# A nanobody against a PqqD family protein

A tyrosine on a β-strand is the landmark of this site on the target, a PqqD family protein from Candidatus Schekmanbacteria. All structures and binding outcomes described here were computed, not measured.

Target: MLNNESIVEKNPSILCTELDNEAVLLDLETKCYYGLNEVALQIWNLINGTRKINSIAENICKLFEVAPEKALGSVTKLVKEFEDNGLVTVKSSSGNKPE

Starting nanobody: EVQLVESGGGLVQPGGSLRLSCAASGRDFIVIEMGWYRQAPGKGRELVAGIDVLGGSTGYADSVKGRFTISRDNAKNTLYLQMNSLRPEDTAVYYCAFEILKRLGSLTPSKEYWGQGTLVTVSS

Modelled complex:
């Protein structure tokens, strides 16, 4: 499950074409297209397989001058939509390592 | 709601020409792909010609290369098919189809829209 410590990575089959400050994603495996608005594109561009959701939200908060709690909520919701549509996958969460 | 309307079909002699049109109604959308398809009686629907709007390329079925030309008018979201040197085997119902993104929020899946079809009959 996604939380503020989760790290996601882009599905490598997704192509992104930017149109001004918006974008179109193409999933080469499903042949589905998706539109991203300006904020969604910035969130997409911050997903690099190493940033935690909390870190993405901090960047969004600065970039769009919104409250930190609002940024975290919006980023978490959108990243879950990306996951639900197969656009990203969750890497191992930063949990305890009892082994 | 987006609706596609084809026009320009009819009866034509072999060797003749027809120009098909397909207009998209509606606002606040981006067209990603456009295409003409046809379905002859008793056969499956096949792609005739297409435009990859984002990639900026066009493609044709081998059976129509050199005879048919696909084009579009960006300002009106209208797609055309110029059909020259028509043959009896081109007889079919011709359909236009658009892959469209509506601007509806942060993440919006595209949707494929189809016209009702226009009949082209090529007979001697």
């Amino acid at each position: 499950m996604l939380n503020n410590e989760s790290i996601v990575e882009k599905n490598p089959s997704i192509l992104c074409t930017e149109l001004d400050n918006e974008a179109v994603l193409l999933d080469l495996e499903t042949k589905c297209y998706y539109g991203l608005n300006e904020v969604a594109l910035q969130i997409w561009n911050l997903i690099n397989g190493t940033r935690k959701i909390n870190s993405i939200a901090e960047n969004i908060c600065k970039l769009f001058e919104v409250a930190p709690e609002k940024a975290l909520g919006s980023v978490t919701k959108l990243v879950k939509e990306f996951e639900d549509n197969g656009l990203v996958t969750v890497k191992s969460s930063s949990g305890n390592k009892p082994e | 709601e987006v609706q596609l309307v084809e026009s320009g079909g009819g009866l034509v002699q072999p060797g003749g020409s027809l120009r098909l049109s397909c207009a998209a109604s509606g606002r606040d959308f981006i067209v990603i792909e456009m295409g003409w398809y046809r379905q002859a009686p008793g056969k499956g629907r096949e792609l005739v010609a297409g435009i990859d709007v984002l990639g900026g390329s066009t493609g044709y079925a081998d059976s129509v290369k050199g005879r048919f030309t696909i084009s579009r008018d960006n300002a009106k979201n209208t797609l055309y098919l110029q059909m020259n040197s028509l043959r009896p085997e081109d007889t079919a119902v011709y359909y236009c189809a658009f892959e469209i993104l509506k601007r509806l929020g942060s993440l919006t899946p595209s949707k494929e829209y189809w016209g009702q079809g226009t009949l082209v009959t090529v007979s001697s």

Numbering runs sequentially along each chain rather than following an antibody scheme. That tyrosine, target Y33, touched the binder's I32, E33 and S110. The binder's CDR3 ran alongside it, making backbone hydrogen bonds to target Y33, G35 and N37. Each variant was built on the best design so far, the reference, and compared with it. All mutations were in the binder.

## I32V

I32, in CDR1, rested against target Y33. Predicted binding improved after I32V, and this variant became the reference. Valine, one carbon smaller, kept the same contact, so the contacts do not explain the gain.

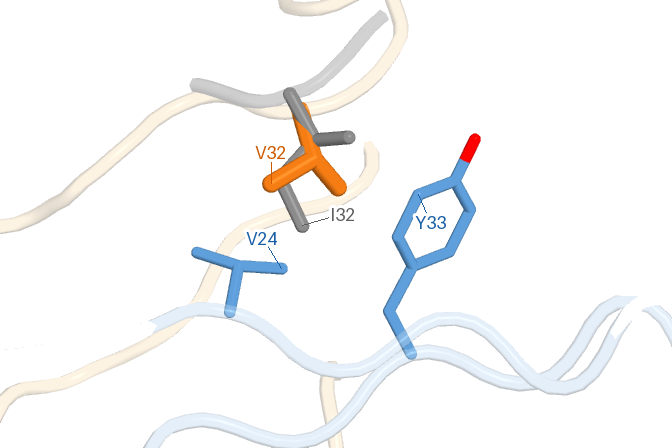
I32V beside target V24 and Y33, with the old side chain gray, the new one orange and target residues blue. Only one of the repeated predictions is pictured each time, with dashes for its possible hydrogen bonds; only those that persist from model to model count as bonds in the text.

## S106D and S110Q

In CDR3, S106 now only grazed target N37 and its surroundings, while S110 lay against target Y33 and paired with its backbone. The predicted effect of S106D with S110Q was strongly negative, and both were dropped. Yet D106 hydrogen-bonded to target N37, and Q110 kept the backbone pairing and reached target C32. Nothing in these contacts accounts for the loss.

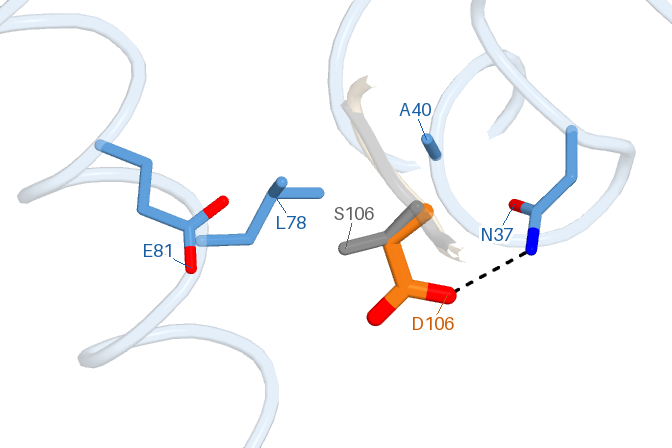
S106D near target N37, A40, L78 and E81.

## E33P and S106E

Binder E33, in CDR1, touched and hydrogen-bonded to target Y33; S106 made only glancing contacts. In the model, E33P with S106E rendered the binder far less sticky, and neither was kept. No reliable complex emerged. Proline cannot supply glutamate's hydrogen bond and restricts the backbone, but the longer side chain at 106 could also have been responsible.

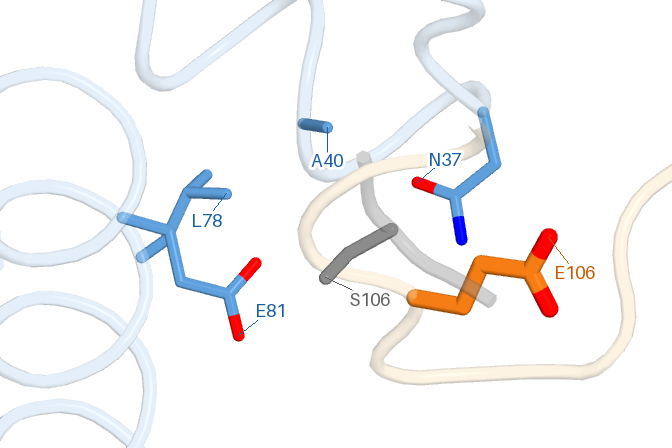
S106E near target N37, A40, L78 and E81.

## E33I and L107K

E33I replaced that same glutamate, while L107K replaced a CDR3 leucine nestled among target Y34, E81, F82 and L87. Predicted binding deteriorated sharply, so the reference stood. The binder found no convincing placement. Putting a charge into a largely hydrophobic pocket may have been costly, as may losing the hydrogen bond to target Y33.

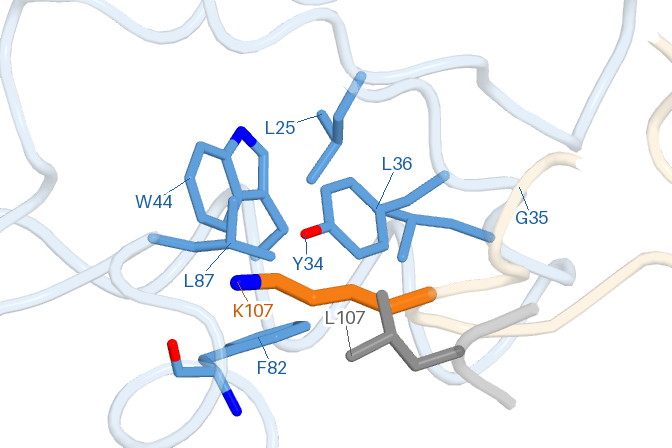
L107K, overlaid on the earlier pose, near target Y34, L36, F82 and L87.

## V32Y and L101S

V32 touched target Y33, and L101, in CDR3, covered target V24, Y34 and G35. The computed effect of V32Y with L101S was strongly negative, and the pair was discarded. With no trustworthy pose, I can only suggest that tyrosine crowded position 32 or that serine left a nonpolar patch uncovered.

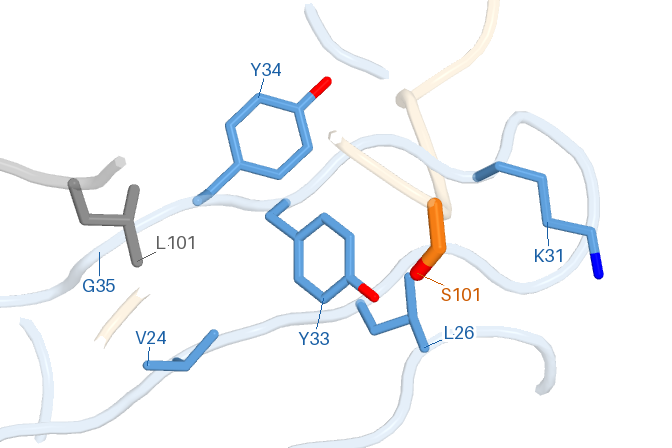
L101S, overlaid on the earlier pose, near target V24, Y33, Y34 and G35.

## L107V and S110V

L107 occupied the pocket by target F82, and S110 paired with the backbone of target Y33. Two valines made the modelled binder much less sticky and were not retained. Its position became uncertain. Valine reaches less far than leucine and is bulkier near the backbone than serine, so either mutation could have unseated CDR3.

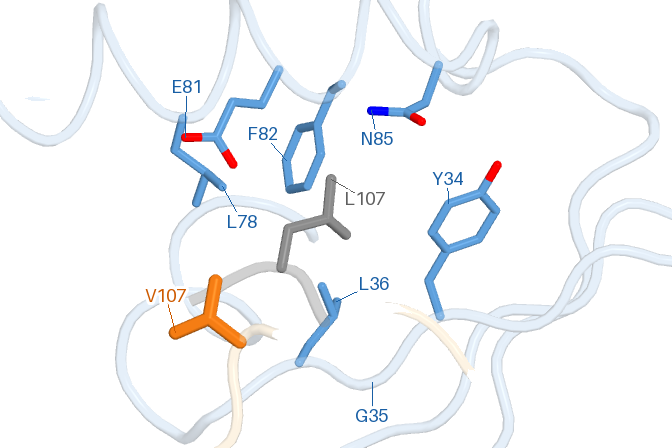
L107V, overlaid on the earlier pose, near target Y34, L78, E81 and F82.

## L54V and R103H

L54, in CDR2, contacted target L19 and V24, while R103, in CDR3, formed a salt bridge with target E22. Predicted binding remained comparable after L54V with R103H, and the reference was unchanged. H103 made no lasting contact, but V54 touched target V24 and Y33. Binder D52 gained a hydrogen bond to target Y33, and binder L104 met target E22 and G35. These additions perhaps offset the lost salt bridge.

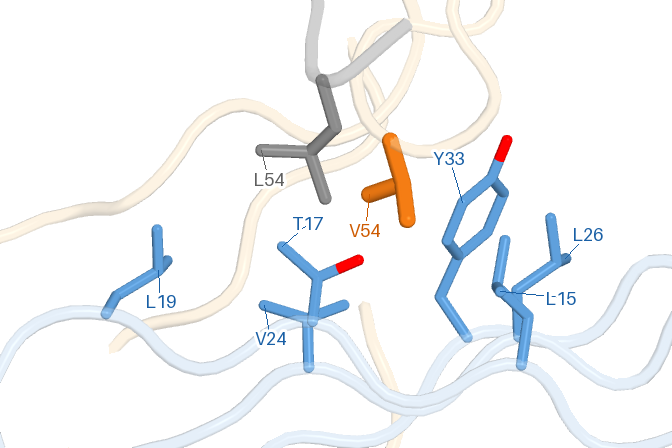
L54V near target T17, L19, V24 and Y33.

## E33L and L107Y

These mutations replaced the glutamate bonded to target Y33 and the leucine seated by target F82. Their predicted effect was strongly negative, and both were set aside. No dependable pose resulted. Leucine cannot hydrogen-bond through its side chain, and tyrosine may be too large for the pocket.

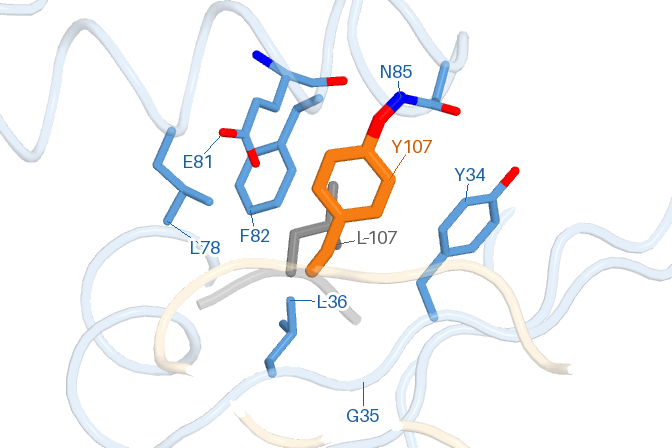
L107Y near target Y34, L78, E81 and F82.

## S106D and T108N

S106 brushed target N37, and T108, also in CDR3, paired with the backbone of target G35. S106D with T108N made the modelled binder stickier, giving a new reference. N108 preserved the backbone bond, while D106 settled against target N37 with both a backbone pairing and further hydrogen bonding. A carboxylate suits asparagine's amide, which makes D106 a plausible contributor, though this variant did not separate the two.

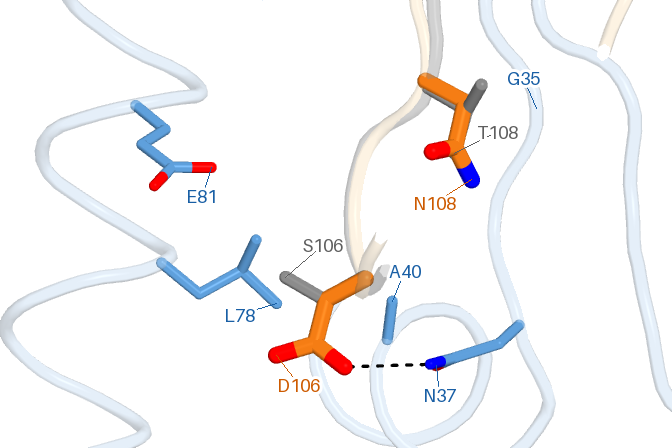
S106D and T108N near target G35, N37, A40, L78 and E81.

## I30R and L54I

I30, in CDR1, had no persistent target contact, and L54 touched target V24. Predicted binding improved after I30R with L54I, and both were carried forward. R30 lay against target L19 and formed a salt bridge with target E22, while I54 spanned target T17, V24 and Y33. Either the added charge pair or the broader nonpolar contact could have helped.

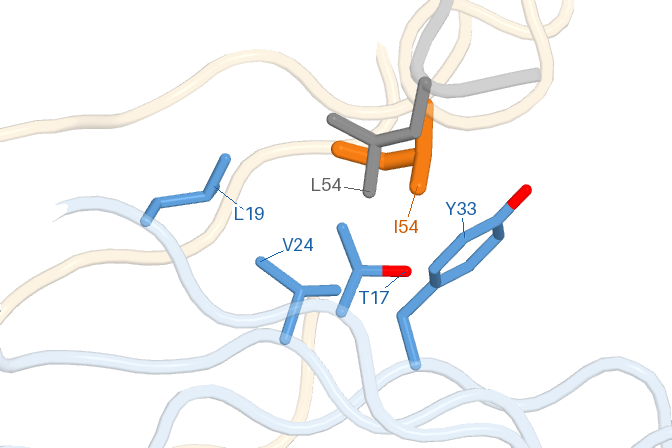
L54I near target T17, L19, V24 and Y33.

## E33P and L107I

E33 still hydrogen-bonded to target Y33, and L107 still sat among target Y34, E81, F82 and L87. The computed effect of E33P with L107I was strongly negative, leaving the reference in place. The complex could not be modelled with confidence. Isoleucine branches differently from leucine and might fit poorly, but the proline could explain the result by itself.

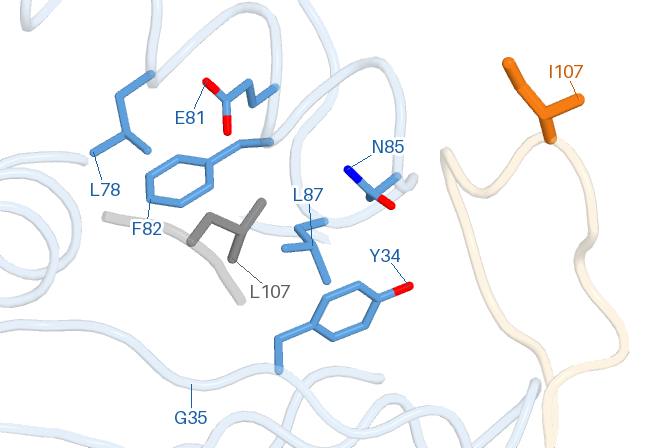
L107I, overlaid on the earlier pose, near target Y34, E81, F82 and L87.

## D52N and I54S

In CDR2, D52 hydrogen-bonded to target Y33, and I54 covered target T17, V24 and Y33. D52N with I54S left the modelled binder far less sticky, and neither was adopted. N52 kept the hydrogen bond, whereas S54 only skimmed the tyrosine. Lost hydrophobic contact seems the likelier cause, although removing the charge at 52 may also have mattered.

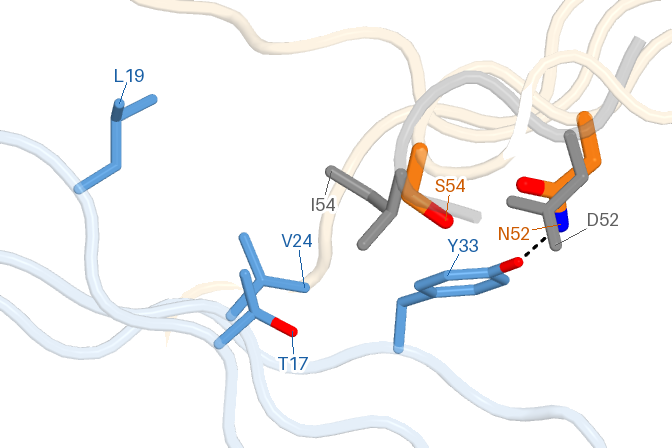
I54S and D52N near target T17, L19, V24 and Y33.

## D106N and S110N

D106 and S110 bonded to the backbone of target N37 and Y33, respectively. Predicted binding deteriorated greatly with asparagine at both positions, and the reference stayed. No credible pose was found. Neutralizing 106 or enlarging 110 may have disturbed the pairing along the strand.

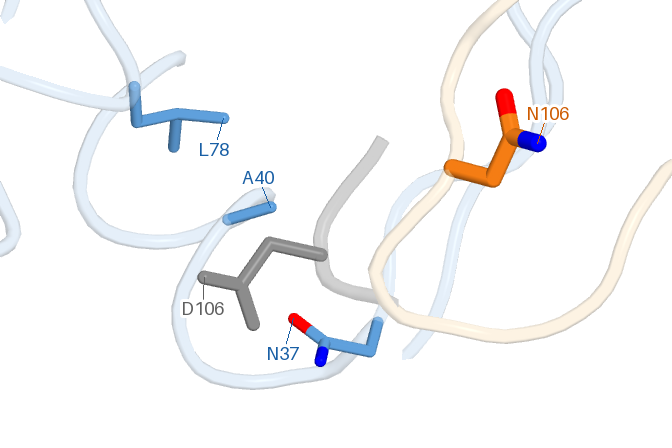
D106N, overlaid on the earlier pose, near target N37, A40 and L78.

## S110Q

Here only S110, the serine against target Y33, was changed. The predicted effect of S110Q was strongly negative, and it was rejected. Q110 had no stable target contact, and binder I54 lost touch with target T17. Glutamine was therefore harmful on its own in this background, which suggests it also hurt the earlier S106D and S110Q variant.

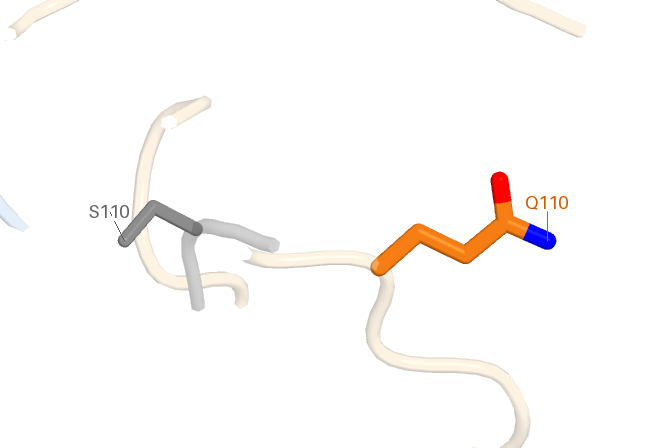
S110Q, with the old binder overlaid on the new pose and no target residue close enough to draw.

## S110D

S110D put a short, charged side chain at the same spot beside target Y33. It rendered the modelled binder much less sticky and was not kept. No reliable pose remained. Every replacement tried here was larger than serine, so limited room is a reasonable inference.

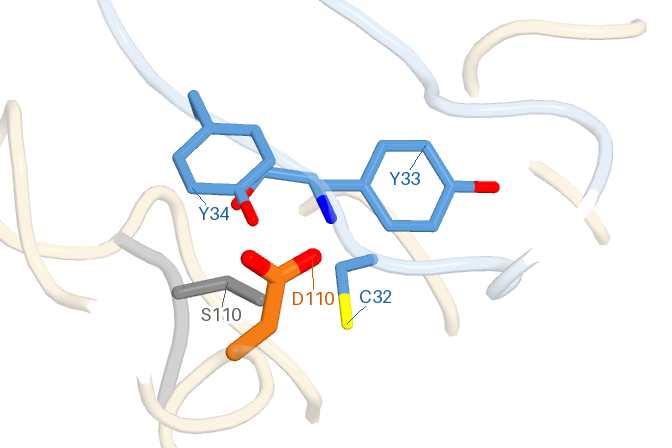
S110D, overlaid on the earlier pose, near target C32, Y33 and Y34.

## R103M

R103 lay against target E22 and formed a salt bridge with it. Predicted binding deteriorated sharply after R103M, so arginine stayed. The binder could not be placed with confidence. Methionine cannot pair with a carboxylate, but that is an incomplete explanation, because the histidine variant, with L54V in an earlier background, lost the same bridge at no evident cost.

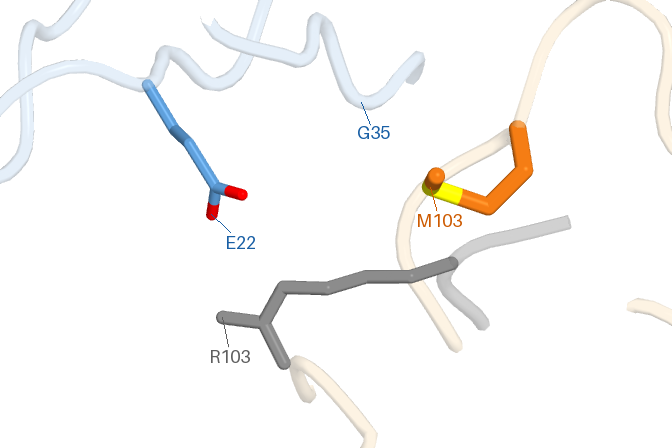
R103M, overlaid on the earlier pose, near target E22 and G35.

## R30W and N108S

R30 touched target L19 and paired with the charge of target E22, while N108 bonded to the backbone of target G35. The computed effect of R30W with N108S was strongly negative, and both were dropped. W30 leaned on target E22 and V24 without a salt bridge, and S108 kept the backbone bond. Binder G105 gained a hydrogen bond to target N37, but binder L101 lost contact with target Y33. The missing charge pair is a plausible, though unisolated, cause.

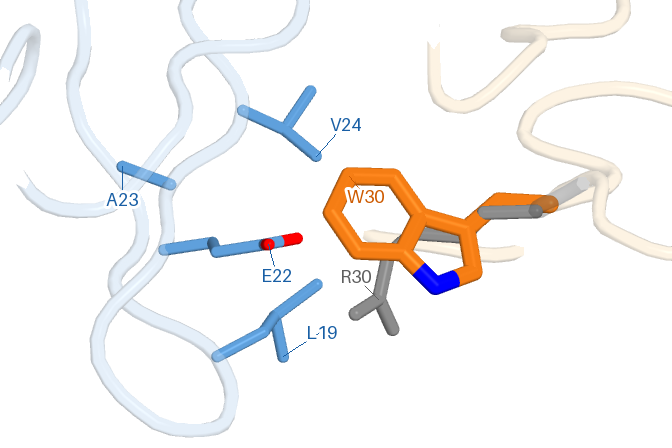
R30W near target L19, E22, A23 and V24.

## What this target wants from a binder

The best design carried I30R, I32V, L54I, S106D and T108N. Its predicted binding was far better than that of the starting nanobody, and its interface was modelled with moderate confidence.

Final nanobody: EVQLVESGGGLVQPGGSLRLSCAASGRDFRVVEMGWYRQAPGKGRELVAGIDVIGGSTGYADSVKGRFTISRDNAKNTLYLQMNSLRPEDTAVYYCAFEILKRLGDLNPSKEYWGQGTLVTVSS

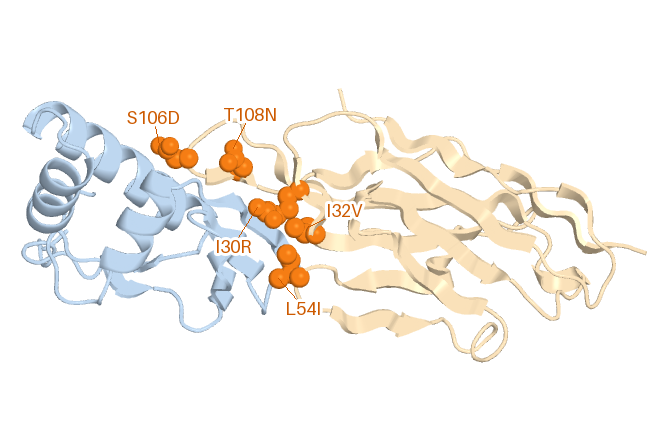
The final complex, with the target pale blue, the binder pale orange and side chains that differ from the start as orange spheres.

The predictions favored a CDR3 paired with the backbone of target Y33, G35 and N37, through serine at binder position 110, asparagine at 108 and aspartate at 106. They favored aliphatic side chains over target V24 and Y33, from binder V32, I54 and L101, with binder E33 and D52 hydrogen-bonding to the tyrosine. Binder L107 suited the pocket by target F82, and arginines at 30 and 103 complemented target E22.

The clearest mutations to avoid were S110Q, S110D and R103M, each sharply unfavorable alone in the predictions. Replacing binder E33 or L107, or putting serine at 54 or 101, also fared badly, but always alongside another mutation, so those warnings are less certain.